Tuning a nanobody against a PIN domain protein

The target, a PIN domain protein from Treponema primitia: MEKVFIDSDIILDVLLYRDPFALPAAELFELGSNSNVQLFTTPVVLANVFYMLRKSFGNDKAKTKLYELRSIIHIVPINEKTVDSGLSSKFSDFEDSLQYFAAKENKITILVTRNTKDYPIKDMAVQTAEEYIKSRTDGTDG

The starting binder, a 114-residue nanobody: QVQLQESGGGLVQAGGSLRLSCAASGSDTIPFTMGWYRQAPGKQREFVAISRLRGTNYAGSVKGRFTISRDNAKNTVYLQMNSLEPEDTAVYYCNVMLFRVQYWGQGTQVTVSA

Predicted starting complex, target first:
Amino acid sequence: MEKVFIDSDIILDVLLYRDPFALPAAELFELGSNSNVQLFTTPVVLANVFYMLRKSFGNDKAKTKLYELRSIIHIVPINEKTVDSGLSSKFSDFEDSLQYFAAKENKITILVTRNTKDYPIKDMAVQTAEEYIKSRTDGTDG
Amino acid sequence: QVQLQESGGGLVQAGGSLRLSCAASGSDTIPFTMGWYRQAPGKQREFVAISRLRGTNYAGSVKGRFTISRDNAKNTVYLQMNSLEPEDTAVYYCNVMLFRVQYWGQGTQVTVSA
């Protein structure tokens, strides 16, 4: 089963219905919900998602949406090694470095994000949701 | 929170056609799957057709006769039923899944007379 890391933008595109990104992100979430892929993120991403959801929906509804999300996503840890790796890296955004190193430490080699330029790395497949969905349907069969 | 409104059922002669509709309201997110199940008298509810965000599936007994489609802008799923047979007589239920939660409609009666 393929392991896919998703960042906060992918999650918010679905949960806040952000056009034109909402549909391809929802297709990825559907693959996670029926166990065709395993979706992963970090506690840092979830904290950011909750903050944004609370602003849009209030505390109770934001919490309900996180429960729903957690039914189809897995969490990878951030520890001292993750933080130290991020601090010593050349990432311009420290938060993005945490996502990358958390994914790497957990042997996740596919990272899905809205802006692939945020992850200028070569040891993972960094794709948009639309690119990932398209590559999955065109891959080994075609 | 998600509410389903079914319509389009009724009485039809064998060989005829019906179009069912189910509108989902109260959802802030596009449903992952929208579909139809049916229950004939004295039988268990059975799968008819499902529309995922990518792709569709049909029960073997309806393949080629029934067509499912959806309109994501309206959060509405349709079931076009052609070449209806008396054995298609059942209550047809709309089913919607968002994340891992399923929602069911109250059902609409389809009756196919010989």
């Amino acid at each position: 089963m393929e392991k896919v890391f998703i960042d906060s933008d992918i999650i918010l595109d679905v949960l806040l219905y952000r056009d034109p990104f909402a549909l391809p992100a929802a297709e990825l979430f559907e693959l996670g919900s029926n166990s065709n892929v395993q979706l992963f993120t970090t506690p840092v991403v979830l904290a950011n998602v909750f903050y944004m959801l609370r602003k849009s929906f209030g505390n109770d509804k934001a919490k309900t949406k996180l429960y729903e999300l957690r039914s189809i996503i897995h969490i990878v840890p951030i520890n001292e090694k993750t933080v130290d790796s991020g601090l010593s890296s050349k990432f311009s955004d420290f938060e993005d470095s945490l996502q990358y190193f958390a994914a790497k430490e957990n042997k996740i080699t596919i990272l899905v994000t809205r802006n692939t330029k945020d992850y200028p790395i070569k040891d993972m497949a960094v794709q948009t949701a639309e690119e990932y969905i398209k590559s999955r349907t065109d891959g080994t069969d075609g | 929170q998600v509410q389903l409104q079914e319509s389009g059922g009724g009485l039809v002669q064998a060989g005829g056609s019906l179009r069912l509709s189910c509108a989902a309201s109260g959802s802030d997110t596009i449903p992952f799957t929208m579909g139809w199940y049916r229950q004939a008298p004295g039988k268990q509810r059975e799968f008819v057709a499902i529309s995922r965000l990518r792709g569709t599936n049909y029960a073997g007994s309806v393949k080629g006769r029934f067509t499912i489609s959806r309109d994501n802008a309206k959060n509405t799923v349709y079931l076009q039923m052609n070449s209806l047979e008396p054995e298609d007589t059942a209550v047809y239920y709309c089913n919607v899944m968002l994340f891992r939660v399923q929602y069911w409609g109250q059902g609409t009666q389809v009756t196919v007379s010989a």

The site is mostly helical. On the target, Leu15, Phe29, Leu69 and Ile72 offer hydrophobic surface, with acidic Glu27, Glu30 and Glu68, basic Lys61 and Lys65, and a polar stretch from Ser33 to Asn36 also available. All structures and binding effects here are model predictions, and experiments might show otherwise.

Residues are numbered sequentially along each chain, without an antibody numbering scheme. Each candidate adds substitutions to the parent, the best binder so far.

Does the F99H+R100I candidate retain less affinity than the parent? Prediction: yes, far less. In the parent's CDR3, Phe99 rests against target Leu15, Phe29, Glu68, Leu69 and Ile72, while Arg100 hydrogen-bonds to the backbone of target Gly32, Ser33 and Ser71. Histidine is more polar than phenylalanine, and isoleucine's side chain cannot donate hydrogen bonds. Either could matter, but the candidate has no reliable pose to inspect.

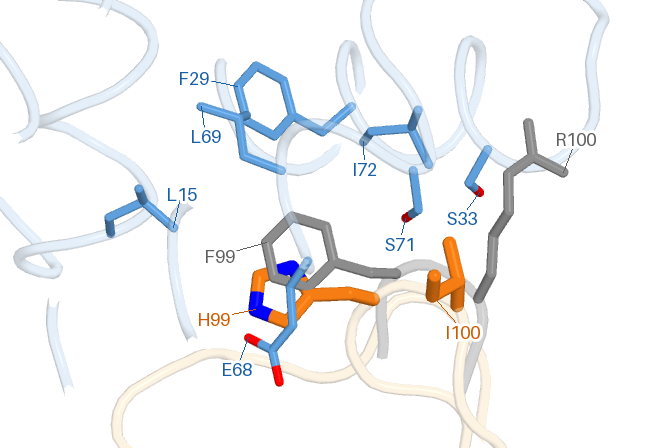
F99H+R100I laid onto the parent's pose near target Leu15, Phe29 and Ile72, with old side chains gray, new ones orange and target residues blue. Dashes in these pictures mark polar contacts in a single prediction; only those that persist from model to model count as bonds in the text.

Is binding better after F99L+R100K, or not? Prediction: it is worse. Leucine stays hydrophobic and lysine stays positive, yet the binder's placement becomes uncertain. Leucine may cover less of the hydrophobic patch, and lysine has fewer hydrogen-bond donors; this pair cannot separate the two.

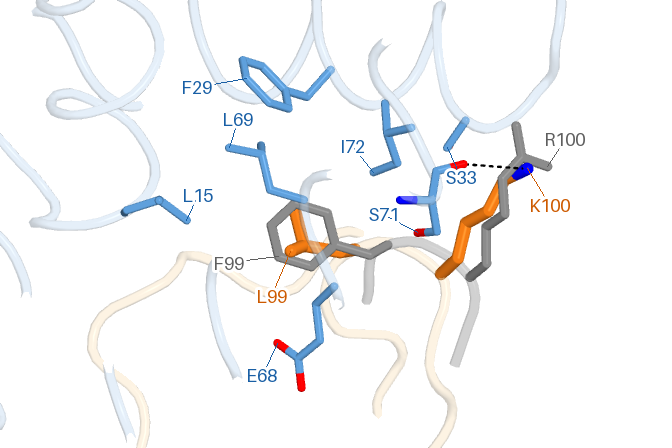
F99L+R100K with target Leu15, Phe29, Ser33 and Ile72.

Can D28S+R100H be regarded as beneficial? Prediction: no, it is detrimental. Asp28 in CDR1 touches target Phe57 and forms a salt bridge with Lys61, which neutral serine cannot do. Histidine may also fall short of the backbone that Arg100 reaches. No dependable pose emerges to check either idea.

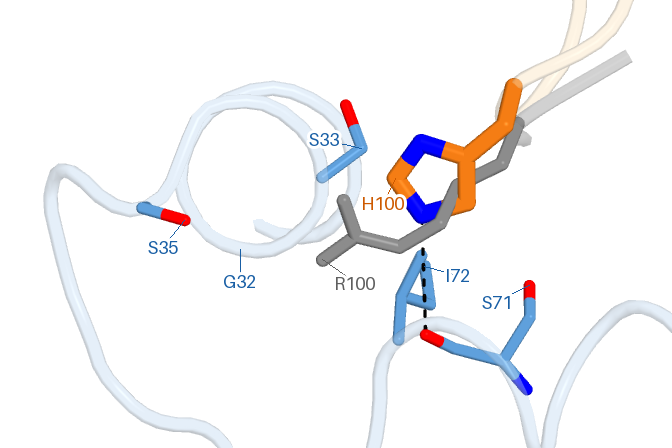
R100H with target Gly32, Ser33 and Ser71.

Does F32R+R100Y hurt binding? Prediction: yes, badly. The binder's Phe32, in CDR1, lies against target Phe29, Glu30 and Ser33. Arginine might seem a partner for Glu30, but it gives up the ring, while tyrosine replaces a flexible hydrogen-bond donor at 100 with a rigid one. The resulting pose is unclear.

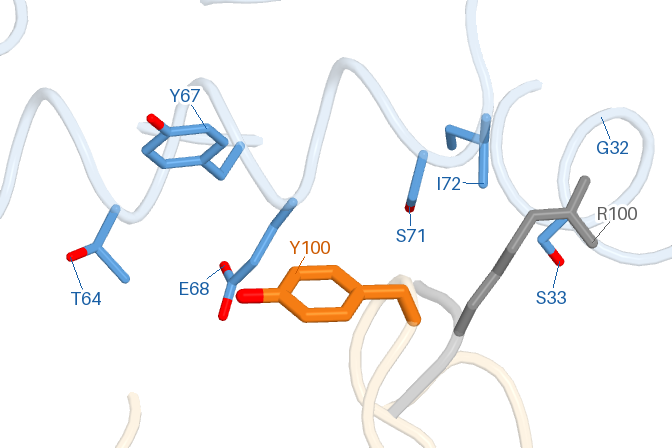
R100Y laid onto the parent's pose near target Ser33, Glu68 and Ser71.

What happens to binding with T29N+F32N? Prediction: it gets much weaker, and the pose is unresolved. The binder's Thr29 only grazes target Val14, Leu15 and Lys65, so the likelier cause is trading Phe32's broad hydrophobic face for a small amide.

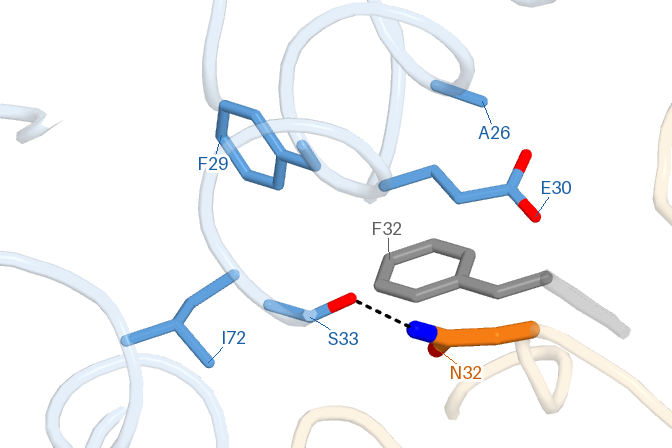
F32N with target Phe29, Glu30 and Ser33.

Does T29S+R54E leave the binder with less affinity? Prediction: yes, much less. Serine removes a methyl from the lightly engaged Thr29. Arg54 in CDR2 touches target Thr137, and glutamate there puts negative charge near target Glu27. Repulsion is plausible, though there is no trustworthy pose to show it.

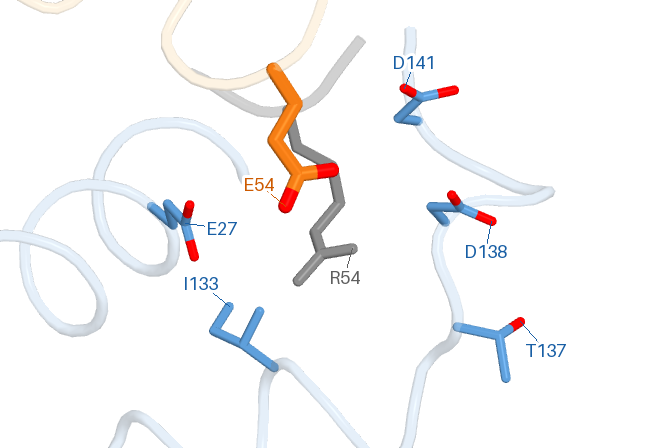
R54E with target Glu27, Thr137 and Asp138.

Is binding better after L53R+R54H? Prediction: no, it is far worse. The binder's Leu53 lies along target Ala26, Glu27 and Glu30. Despite those acids, a compact hydrophobic group may fit the helix better than arginine. Arg54 and its Thr137 contact change too, and the candidate finds no settled position.

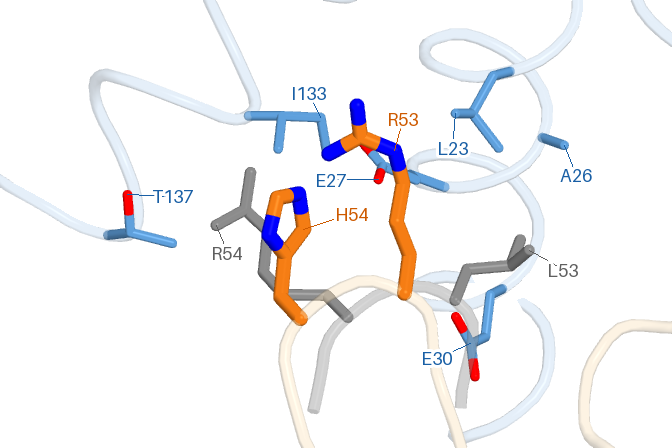
L53R+R54H laid onto the parent's pose near target Ala26, Glu27, Glu30 and Thr137.

Can P31I+M97Q be counted as beneficial? Prediction: yes, it is. Neither Pro31 in CDR1 nor Met97 in CDR3 has a steady target contact. Ile31 has none either, and Gln97 just brushes target Ser33 and Asn34. Nearby, though, binder Thr29 now packs against target Leu15, and binder Ile30 against target Ala22 and Leu23. Removing proline may let CDR1 settle closer, but neither substitution is tested alone. This candidate becomes the parent.

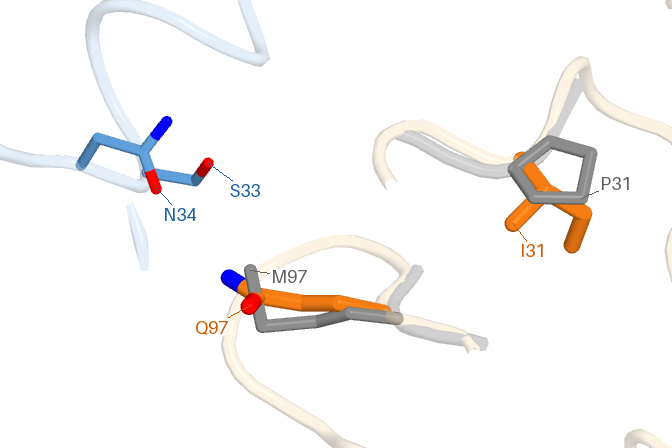
P31I+M97Q with target Ser33 and Asn34.

Does T33S+R100K hurt binding? Prediction: no, it helps. In CDR1, the binder's Thr33 hydrogen-bonds to target Glu30, which serine only skims. Lys100 keeps arginine's bond to the backbone of target Ser33 and lies against Ser33, Ser71 and Ile72, but loses the bonds to Ser35 and the Ser71 backbone. These contacts do not explain the gain. Since lysine is acceptable here, F99L looks the likelier problem in the earlier F99L+R100K. Both substitutions carry forward.

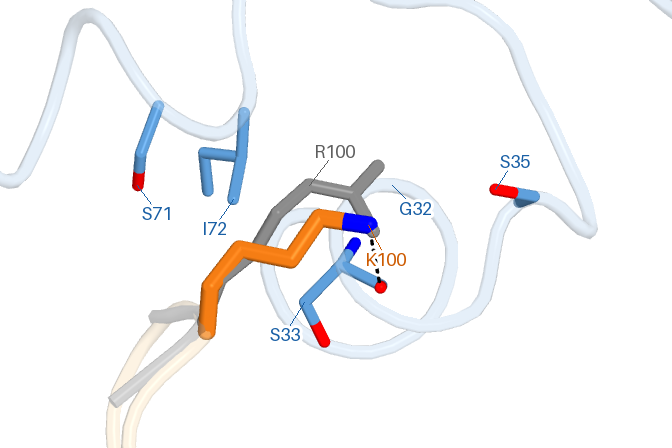
R100K with target Ser33, Ser35, Ser71 and Ile72.

What happens if we go with F32H+F99W? Prediction: binding weakens sharply. Trp99 keeps all of phenylalanine's partners and adds a hydrogen bond to target Glu68, while His32 keeps target Phe29 and Glu30 but loses Ser33. Binder Thr29 swaps its packing on target Leu15 for a bond to the Val14 backbone, binder Asp28 leaves target Phe57, and binder Arg52 meets target Glu30. The new hydrogen bonds apparently cannot offset a more polar ring at 32, a bulkier one at 99, or both.

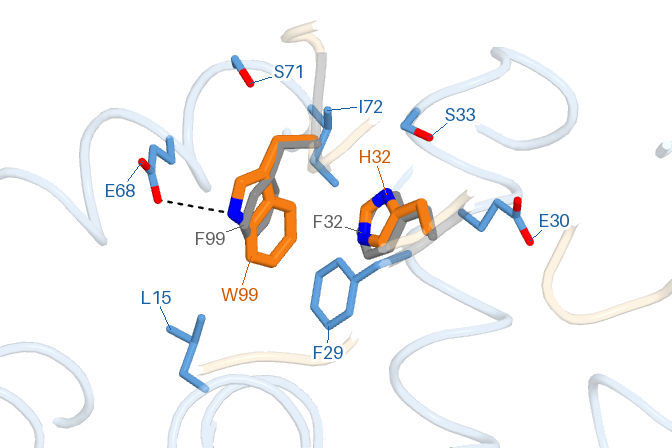
F32H+F99W with target Leu15, Phe29, Glu30 and Glu68.

Does the I30M+R54Y candidate retain less affinity than the parent? Prediction: no, it holds more. The binder's Arg54 touches target Glu27 and Ile133 and bonds to Thr137, but sits close to the like charge of Arg136. Tyr54 instead packs against target Glu30 and Leu31 and hydrogen-bonds to Asn34 and Asn36, plausibly easing repulsion while using both ring and hydroxyl. Met30 keeps isoleucine's contacts with target Tyr17, Leu23 and Ala26, dropping Ala22. Target Glu30 loses packing from binder Leu53 but gains contact with binder Arg52 and a bond to the backbone of binder Ser33. The pair shares the credit and joins the parent.

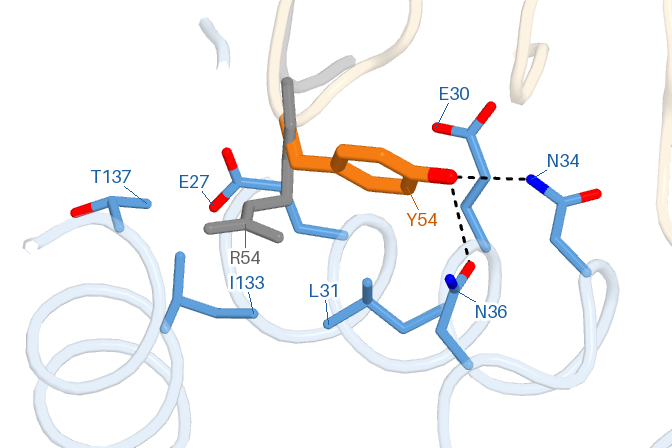
R54Y with target Glu30, Leu31, Asn34 and Asn36.

Is binding better after R52A+K100Y, or not? Prediction: it is much worse, with no convincing pose. Alanine removes the salt bridge from Arg52 in CDR2 to target Glu30, and tyrosine replaces the lysine amine that can bond to the backbone of target Ser33. Either loss could be responsible.

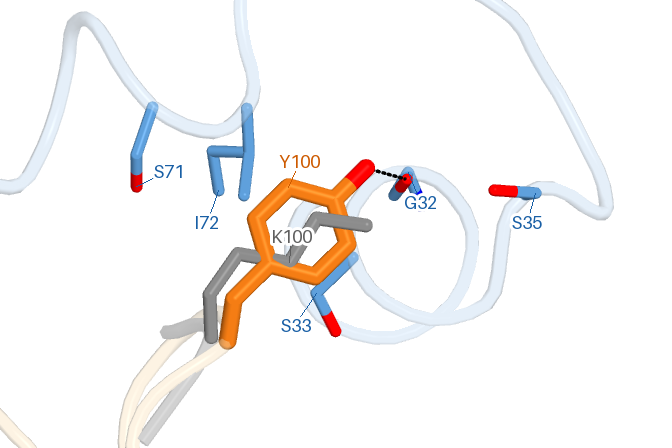
K100Y with target Gly32, Ser33 and Ser71.

Can F32G+K100R be regarded as beneficial? Prediction: no, it is strongly detrimental. The binder's Gly32 loses target Phe29 and Ser33 and scarcely reaches Glu30. Arg100 bonds to the backbone of target Ser71 instead of Ser33. New hydrogen bonds from binder Thr29 to target Lys65 and binder Ser33 to target Glu30 do not compensate. Arginine served in earlier parents, so the missing ring is the main suspect.

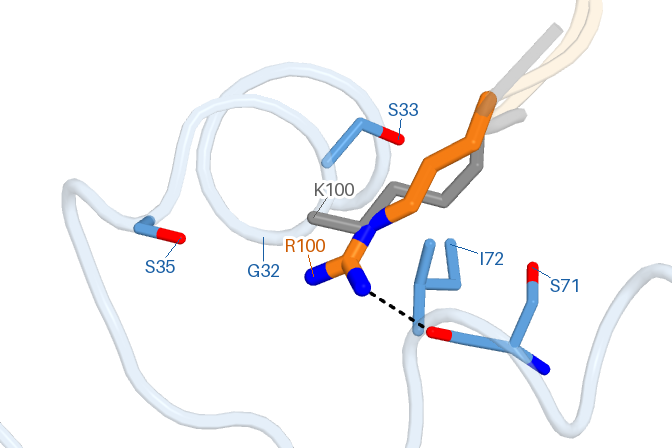
K100R with target Ser33, Ser71 and Ile72.

Does T29A+F32Y hurt binding? Prediction: yes, severely, and the pose becomes doubtful. Alanine shortens the binder side chain that packs against target Leu15. Tyrosine keeps the ring against target Phe29 in principle, but its hydroxyl may lack room or a partner.

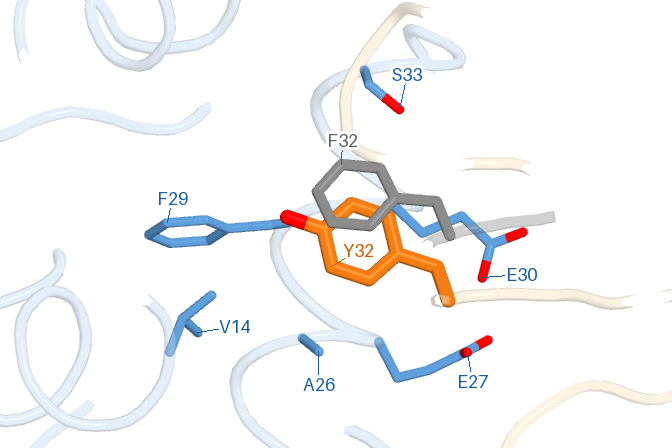
F32Y with target Phe29, Glu30 and Ser33.

What happens to binding with D28H+T29S? Prediction: it gets far weaker. The binder's Asp28 by now forms salt bridges with both target Lys61 and Lys65, whereas histidine only rests on Phe57. Ser29 exchanges threonine's packing on target Leu15 for glancing contacts with Val14, Leu15 and Tyr17. Lost charge pairing and a lost methyl probably both cost something.

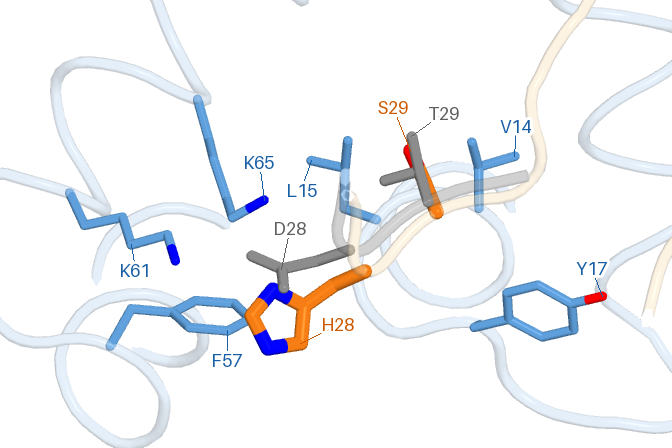
D28H+T29S with target Leu15, Phe57, Lys61 and Lys65.

Does L53S+F99M leave less affinity than the parent has? Prediction: yes, far less, and no clear pose remains. Serine could keep Leu53's backbone bond to target Glu30, but offers little surface for Ala26 and Glu27. Methionine is hydrophobic, yet may not fill the target's Leu15, Phe29 and Ile72 patch as a flat ring does.

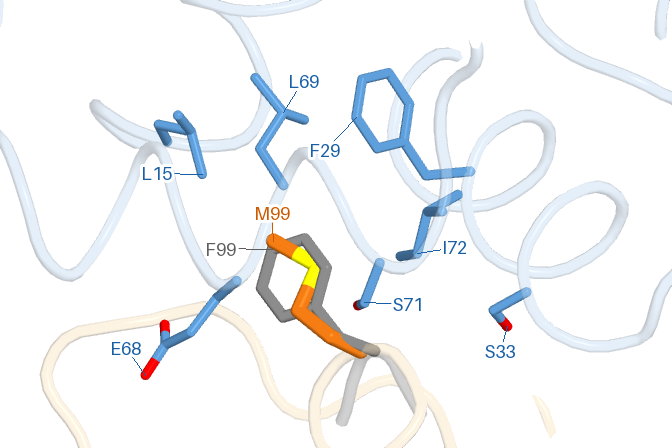
F99M with target Leu15, Phe29, Leu69 and Ile72.

Is binding better after F32L+G55R? Prediction: no, it is far worse, with an uncertain pose. Leucine may not reproduce Phe32's fit against target Phe29, Glu30 and Ser33. Gly55 in CDR2 has no lasting target contact, but arginine could disturb a turn that relies on glycine's flexibility.

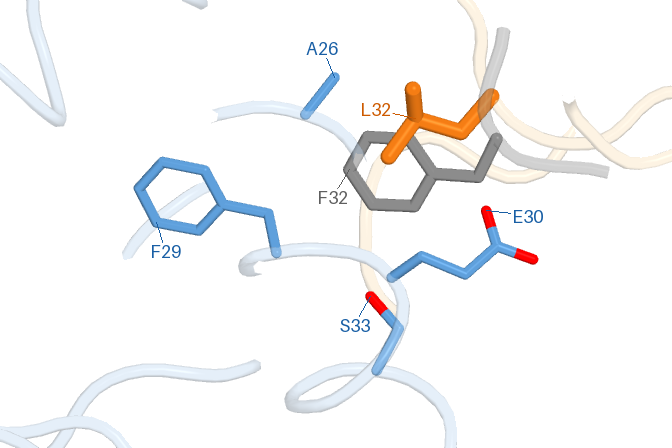
F32L with target Ala26, Phe29, Glu30 and Ser33.

The best design overall carries I30M+P31I+T33S+R54Y+M97Q+R100K. It is predicted to bind far better than the starting nanobody, with a confidently modelled interface.

Its sequence: QVQLQESGGGLVQAGGSLRLSCAASGSDTMIFSMGWYRQAPGKQREFVAISRLYGTNYAGSVKGRFTISRDNAKNTVYLQMNSLEPEDTAVYYCNVQLFKVQYWGQGTQVTVSA

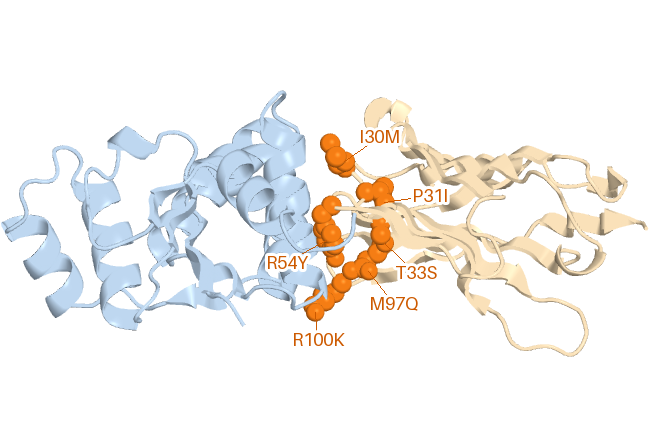
The final complex, with the target pale blue, the binder pale orange and side chains that differ from the start as orange spheres.

For this target, the predictions favor phenylalanine at binder positions 32 and 99, both against target Phe29, with Phe99 also covering Leu15, Leu69 and Ile72. Every candidate replacing either fares worse, although each also carries a second substitution. Around them, the favored binder has Thr29 on target Leu15, Met30 on target Tyr17 and Leu23, and Leu53 on target Ala26.

The polar contacts favor an acid at binder 28 for target Lys61 and Lys65, arginine at 52 for target Glu30, and a long basic side chain at 100 for the backbone around target Ser33. Binder Tyr54 hydrogen-bonds to target Asn34 and Asn36, and binder Gln97 to target Ser33 and Asn34. The predictions argue against removing the salt bridges, putting an acid at 54, placing a ring or isoleucine at 100, or giving up hydrophobic fit for extra hydrogen bonds.